# Tuning an antibody against FlgN

The target is the flagellar biosynthesis protein FlgN from Enterobacterales: MSSAAERVKILLRDLKQDTQHYDSLRVLLLAQRDAMIECNGEKTEEIGRELLDIYQQLHSSAQRRSATLSAFKLATDATGIQSLLPRLPPPVREQADSWWRSLELRASECQQLNERNGMLLNNQVEMLDSLINNRPEDYLYQR

The starting antibody Fv, with each chain numbered sequentially: VH: QITLKESGPTLVKPTQTLTLTCTFSGFSLSESGIIYSWIRQPPGKALEWLALISSHGEKVNNPSLKSRLTVTKDTSKNQVVLTMTNMDPVDTATYYCARGSTVSNEIYWGQGTLVTVSS VL: DIQMTQSPSSLSTSVGDRVTITCRASQGIIFFLAWYQQKPGKAPKLLIYEADDLQSGVASRFSGSGSGTDFTFTISSLQPEDVATYFCQQDFKKPYTFGQGTKLEIK

Modelled complex:
Amino acid sequence: MSSAAERVKILLRDLKQDTQHYDSLRVLLLAQRDAMIECNGEKTEEIGRELLDIYQQLHSSAQRRSATLSAFKLATDATGIQSLLPRLPPPVREQADSWWRSLELRASECQQLNERNGMLLNNQVEMLDSLINNRPEDYLYQR
Amino acid sequence: QITLKESGPTLVKPTQTLTLTCTFSGFSLSESGIIYSWIRQPPGKALEWLALISSHGEKVNNPSLKSRLTVTKDTSKNQVVLTMTNMDPVDTATYYCARGSTVSNEIYWGQGTLVTVSS
Amino acid sequence: DIQMTQSPSSLSTSVGDRVTITCRASQGIIFFLAWYQQKPGKAPKLLIYEADDLQSGVASRFSGSGSGTDFTFTISSLQPEDVATYFCQQDFKKPYTFGQGTKLEIK
């Protein structure tokens, strides 16, 4: 059974790792656009599969975050995160808040890139399930 | 089982460009969260992180080396390549490649290759 | 950049002794600190990650503790095969940085 300290450790690890995942997502979305402009269908499809893999990792992170918020008896959305982070020791709180705000910015950027690419019949089921179950802003919030 | 091996020249002259290749094997090709790093260790000194490239192409260089570093990936050859310009004798070191993950705590290191920079 | 300072630089002690090595970060890194063992001519081997978590396959005599800026690595009972140089490394903020190392020898 995980202690409160252990759950906070998992949350902080996930916040840090998610910034890396969003950076990779950004790179892939830019590469997808290039492949579409070049009319390279094979590469476009390959990049689409890599995108789905990253979306799965982000979804798993959100599920762990939701479980942590539930364990603290908090809402499993942005309200819960906004309630949890201020309760952490000040140095930890400041870093966690910085990561969370950075994730908000990165998720918004990736959403805009994704929409720009006009993508998505290949990813429709996986992405729509994630967005419907977590809403677009839920990449920033626990679901 | 995952193995990594660095290859490239062991002696370069000042001002030349160093190109090192990390070849990896024994592993699934397209796993998410994989990070390839280059690290060096001058003789008798601390390790210094140089650069990384993610499995999906995101690149980060150590700012202290700025534009001297280029890291690239060739998935078809299972290779990650480091290019370092304007070599100087202070760059003499053992160069390692390493493979880590953002979703696990496993890390694998190559054996390292000593690169000597001298006239 | 986050500077990592290890103490001591070298240490000579006897088989069976308890070994303690410290690492201090120039700014808070929470628990994002690793400990590595490096033997001559070999690549580093990860022993401890996230300050106090033992890597799979690593002997239980190795342990880590600390958070924030001050971290401790301990070998509870030194064995002959533990002769090596030990490094701390932070992976909190890029560029990731290493301590200068502690050379451990047996008397």

All structures and binding effects here are computed predictions, which only experiments could confirm.

## 1. Heavy-chain E31K and I107F

With heavy-chain E31K and I107F, predicted affinity is about the same. E31 only grazes target D53, and K31 makes no lasting contact despite its opposite charge. Neither residue at position 107 engages FlgN. The starting design remains the reference, the best design so far.

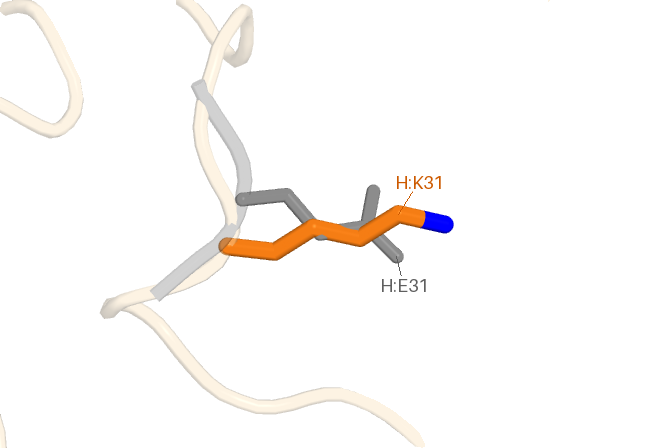
Heavy-chain E31K, with the old side chain gray and the new one orange; target residues, blue in these close-ups, are too distant to appear here. These views use one predicted model apiece and draw its polar contacts as dashes; the discussion ignores those that don't recur across predictions.

## 2. Heavy-chain S30T and light-chain I30V

The mutant with heavy-chain S30T and light-chain I30V is expected to be a weaker binder. Light-chain I30 rests against target V92, Q95 and W99, whereas valine meets L12 and V92. Heavy-chain H56 also stops packing against target E50. Valine may be too small for this largely hydrophobic patch, though S30T could contribute even without a stable contact. Both mutations are dropped.

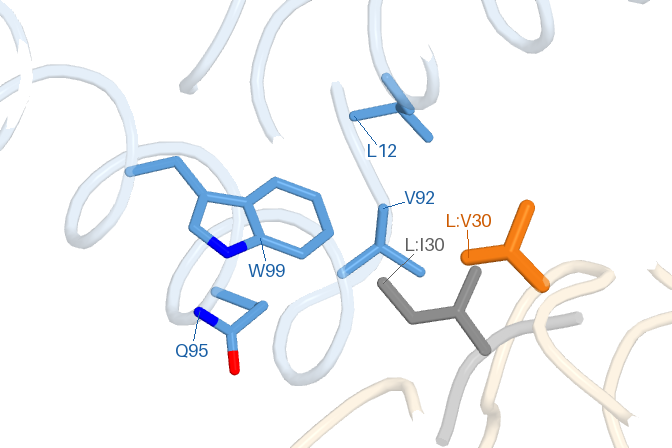
Light-chain I30V beside target L12, V92, Q95 and W99.

## 3. Heavy-chain S54N and H56I

Heavy-chain S54N and H56I give higher predicted affinity, and this mutant becomes the reference. H56 lies against target S24, L28, E50 and I54 and hydrogen-bonds to E50. Isoleucine gives up that bond and settles on S24, V27 and L28, a mostly nonpolar surface that suits it.

Nearby, heavy-chain E58 gains a hydrogen bond to target S24 and no longer sits close to the negative charge of target D23. Relief of that repulsion may help. N54, like the serine before it, only brushes S24, but the two mutations' effects cannot be separated.

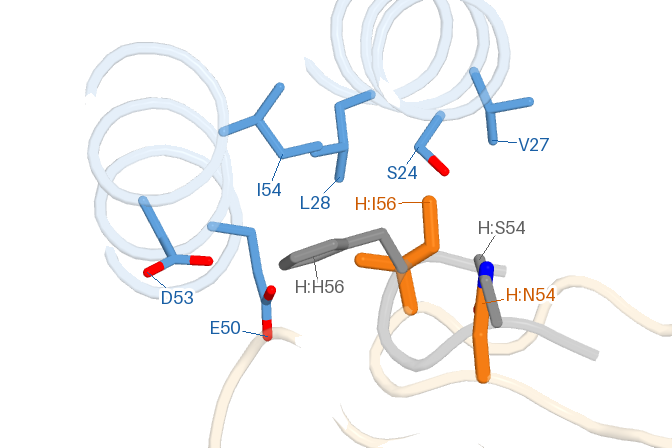
Heavy-chain H56I and S54N with target S24, V27, L28, E50, D53 and I54.

## 4. Light-chain F31L and F32Q

Predicted affinity is much lower with light-chain F31L and F32Q, so the reference stands. In the reference, F31 leans on target K9 and L12, and F32 on R13, K16 and W99. Flat rings pack well against tryptophan and the long stems of lysine and arginine, which these replacements may do less well. The mutant cannot be placed reliably on FlgN, so its contacts are unknown.

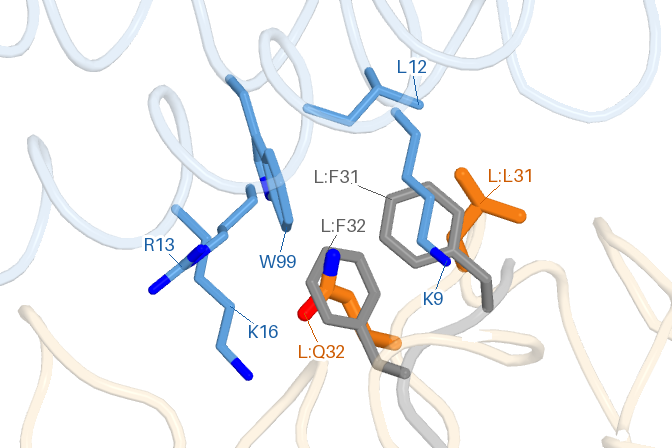
Light-chain F31L and F32Q with target K9, L12, R13, K16 and W99.

## 5. Heavy-chain G33N and light-chain F31Y

Combining heavy-chain G33N with light-chain F31Y is expected to make a far weaker binder. G33 has no persistent contact in the reference, while F31 covers target K9 and L12. Tyrosine's hydroxyl could be awkward to bury there, or asparagine could disturb the heavy-chain loop. The mutant's modelled position is too uncertain to tell, and neither change is kept.

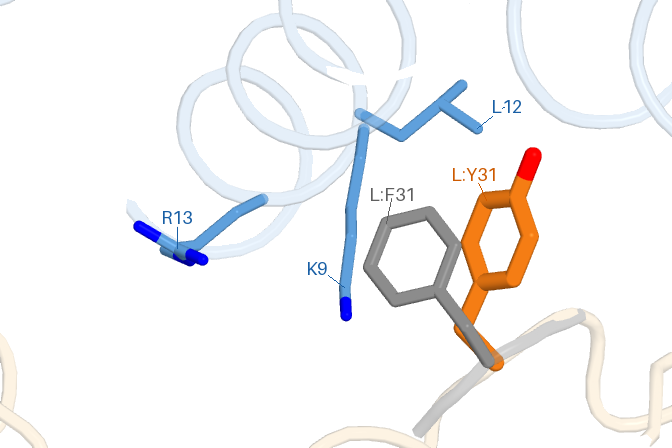
Light-chain F31Y near target K9, L12 and R13.

## 6. Heavy-chain I56H and E58L

Heavy-chain I56H and E58L raise predicted affinity. The restored histidine trades isoleucine's contact with target V27 for packing against E50 and I54, keeps S24 and L28, and hydrogen-bonds to E50 and D53. L58 packs against target D23, replacing glutamate's contacts with S24 and V27, and heavy-chain N54 now hydrogen-bonds to S24.

A plausible reading is that histidine suits the acidic pair while an uncharged residue suits the neighborhood of D23. The new reference differs from the start by heavy-chain S54N and E58L.

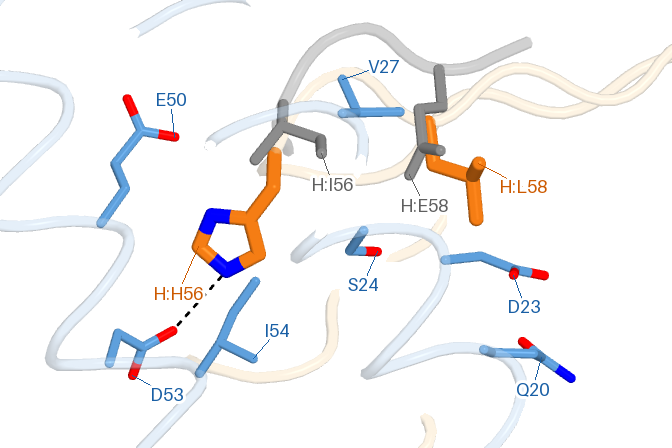
Heavy-chain I56H and E58L among target D23, S24, V27, E50, D53 and I54.

## 7. Heavy-chain H56R and light-chain E50D

For heavy-chain H56R with light-chain E50D, predicted affinity is far lower. Arginine forms a salt bridge with target D53 but loses histidine's contacts with target S24 and E50. The shorter light-chain D50 keeps its salt bridge to target R13 but no longer packs against it, and light-chain I30 leaves target W99.

Light-chain D91 gains a salt bridge to R13, while light-chain D53 ends up near the like-charged target E6. The added salt bridges apparently cannot make up for a poorer fit. The reference is unchanged.

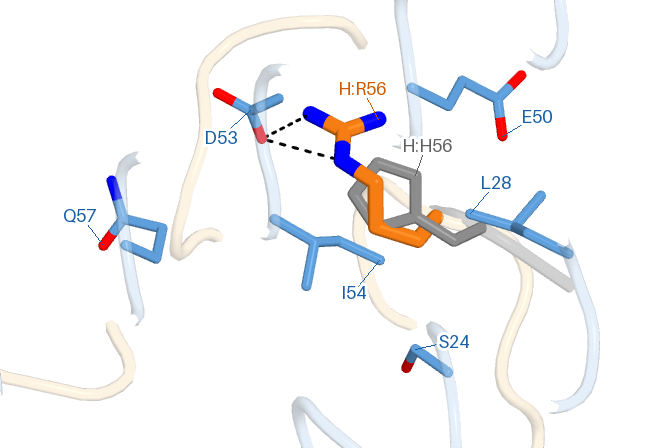
Heavy-chain H56R with target S24, L28, E50, D53, I54 and Q57.

## 8. Heavy-chain L58I and light-chain F32L

This mutant carries heavy-chain L58I and light-chain F32L and is expected to be a much weaker binder. Position 58 shifts from target D23 to S24 and V27, and heavy-chain S32 picks up target Q57. Light-chain L32 retains only K16 of the ring's target partners, losing R13 and W99. That lost packing is a likely cause, although L58I may share the blame. Neither mutation carries forward.

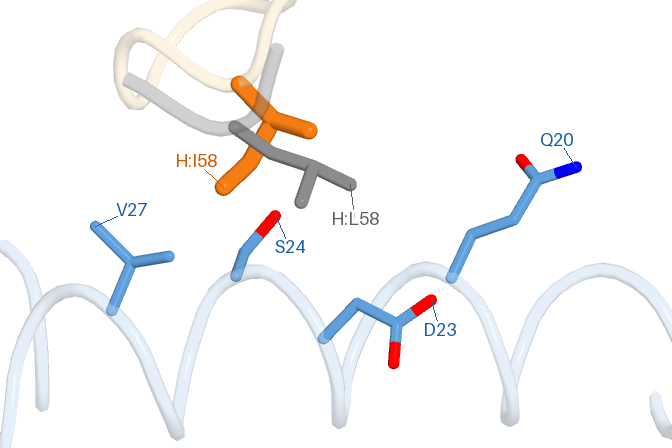
Heavy-chain L58I beside target Q20, D23, S24 and V27.

## 9. Heavy-chain G33F and I35Q

With heavy-chain G33F and I35Q, the antibody is expected to be a stronger binder. Glycine scarcely reaches target Q57, whereas phenylalanine spreads across H21, D53, I54 and Q57. Q35 turns a glancing contact with target Q20 into a hydrogen bond, a natural pairing of amides.

Heavy-chain V103 also gains packing against Q57. In exchange, heavy-chain S32 loses a hydrogen bond to Q57, and heavy-chain H56 loses its bond to target D53 and its packing against E50. Filling space and matching a polar partner together seem to outweigh those losses. Both mutations join the reference.

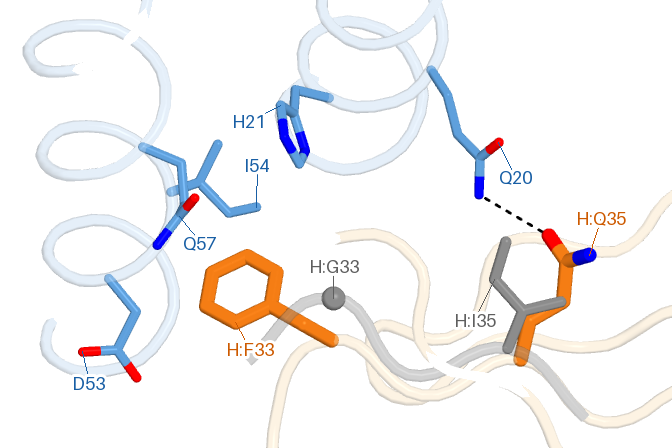
Heavy-chain G33F and I35Q with target Q20, H21, D53, I54 and Q57.

## 10. Light-chain I30L and F92L

Light-chain I30L and F92L leave predicted affinity essentially unchanged. L30 keeps target Q95 and swaps W99 for V92, while L92 meets Q95 and W99 just as phenylalanine does. Heavy-chain V103 slips off target Q57, and light-chain E50 loses its backbone hydrogen bond with target K9. Leucine seems adequate at both sites, but the reference stays.

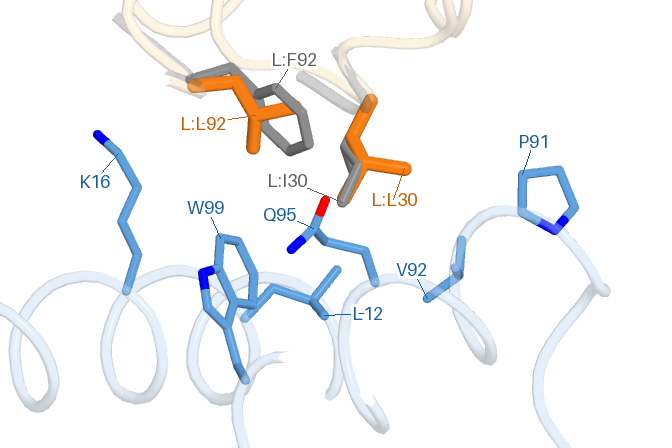
Light-chain I30L and F92L near target L12, K16, V92, Q95 and W99.

## 11. Heavy-chain E106D and light-chain D53E

Predicted affinity holds about level with heavy-chain E106D and light-chain D53E. Position 106 has no stable contact either way, and light-chain E53 preserves the salt bridge to target K9, suggesting that charge matters more than length here. The backbone hydrogen bond between light-chain E50 and K9 disappears without evident cost. The mutations are not retained.

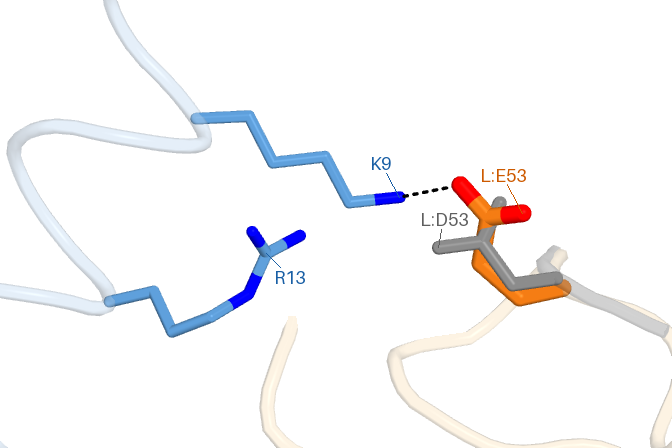
Light-chain D53E with target K9 and R13.

## 12. Heavy-chain T102I and light-chain K94F

A mutant bearing heavy-chain T102I and light-chain K94F is expected to bind about as well as the reference, which stays in place. I102 keeps the backbone hydrogen bond with target Q17 and adds packing against Q20, while heavy-chain V103 loses target Q57. Light-chain K94 only skims Q20, and F94 finds no steady partner, so its ring appears to add little.

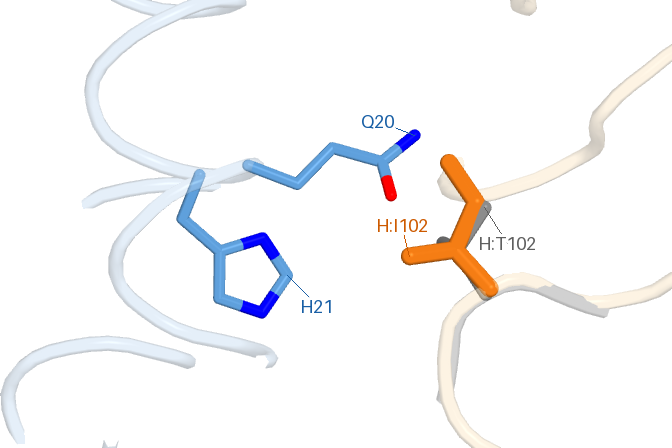
Heavy-chain T102I beside target Q20 and H21.

## 13. Heavy-chain F33Y and light-chain I30Y

Heavy-chain F33Y and light-chain I30Y lower predicted affinity sharply. Y33 packs against and hydrogen-bonds to target Q57 but abandons H21, D53 and I54, and heavy-chain V103 loses Q57. Light-chain Y30 moves from target Q95 and W99 to L12 and V92.

Light-chain F32 gains packing against L12 and light-chain D91 a salt bridge to target K16, apparently too little compensation. Tyrosine may be too bulky or polar at either site, or both. The mutant is set aside.

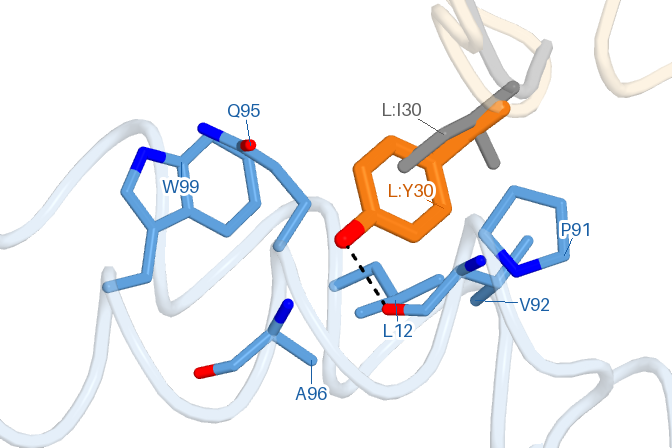
Light-chain I30Y among target L12, P91, V92, Q95, A96 and W99.

## 14. Heavy-chain V103T and light-chain I30L

After heavy-chain V103T and light-chain I30L, predicted affinity is roughly the same. Valine's packing against target Q57 fades to threonine's faint contact with Q17 and Q57. L30 adds target L12 and V92 to Q95 and W99, while light-chain E50 loses its backbone bond with target K9. These shifts may cancel or simply matter little, and the reference remains.

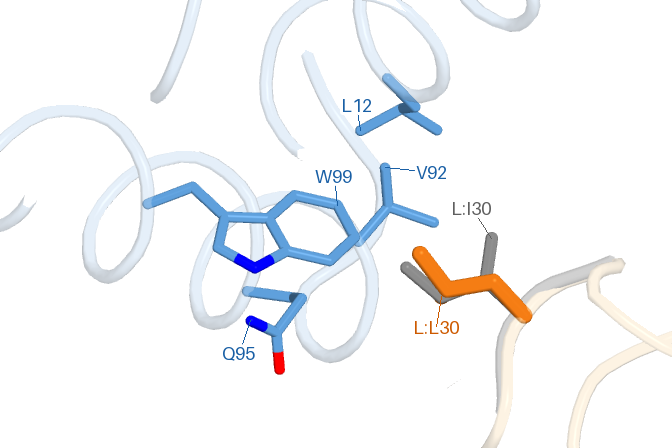
Light-chain I30L with target L12, V92, Q95 and W99.

## 15. Light-chain E50Q and D52Q

Light-chain E50Q and D52Q are expected to yield a far weaker binder. In the reference, E50 lies along target K9 and R13 and forms a salt bridge with R13, while D52 pairs with K9. Neither neutral glutamine holds a contact. Hydrogen bonds from heavy-chain Q35 and T102 to target Q20 and Q17 also vanish, suggesting that the acidic pair helps position the whole antibody. Both mutations are discarded.

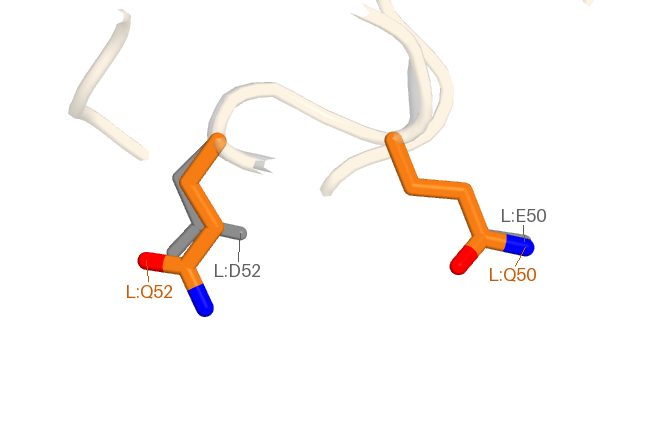
Light-chain E50Q and D52Q, with the old binder overlaid on the new pose and no target residue near enough to draw.

## What the predictions favor against FlgN

The best design carries heavy-chain G33F, I35Q, S54N and E58L with the original light chain. Its interface is modelled with confidence, and its predicted affinity is much higher than the starting design's.

Final sequence: VH: QITLKESGPTLVKPTQTLTLTCTFSGFSLSESFIQYSWIRQPPGKALEWLALINSHGLKVNNPSLKSRLTVTKDTSKNQVVLTMTNMDPVDTATYYCARGSTVSNEIYWGQGTLVTVSS VL: DIQMTQSPSSLSTSVGDRVTITCRASQGIIFFLAWYQQKPGKAPKLLIYEADDLQSGVASRFSGSGSGTDFTFTISSLQPEDVATYFCQQDFKKPYTFGQGTKLEIK

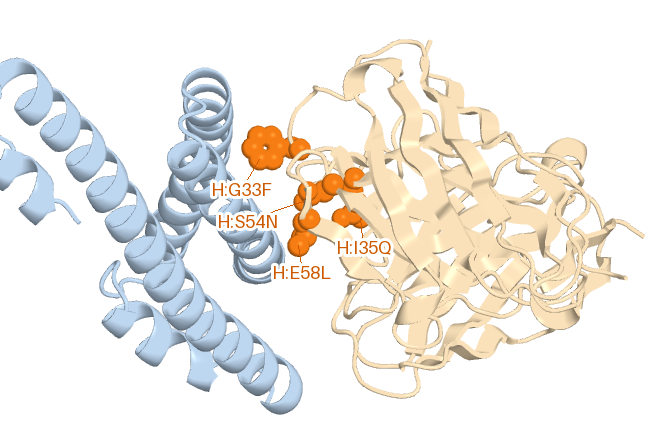
The final complex, with FlgN pale blue, the antibody pale orange and side chains that differ from the start as orange spheres.

On the light chain, the predictions favor acids at 50, 52 and 53 facing target K9 and R13, and phenylalanines at 31 and 32 spanning K9, L12, R13, K16 and W99. Light-chain positions 30 and 92 suit hydrophobic side chains near target Q95 and W99, and both tolerate leucine.

On the heavy chain, they favor phenylalanine at 33 against target H21, D53, I54 and Q57, and leucine at 58 beside D23 and V27. Around these, heavy-chain S32, Q35, N54 and H56 hydrogen-bond to target D53, Q20, S24 and E50, respectively.

Because the mutations come in pairs, warnings about single positions are tentative. On the light chain, the predictions argue against neutralizing the acids, shortening E50, replacing F31 or F32, or putting valine or tyrosine at 30. On the heavy chain, they disfavor asparagine or tyrosine at 33, arginine at 56 and possibly isoleucine at 58. A new salt bridge or hydrogen bond appears a poor trade when it costs broad, close packing.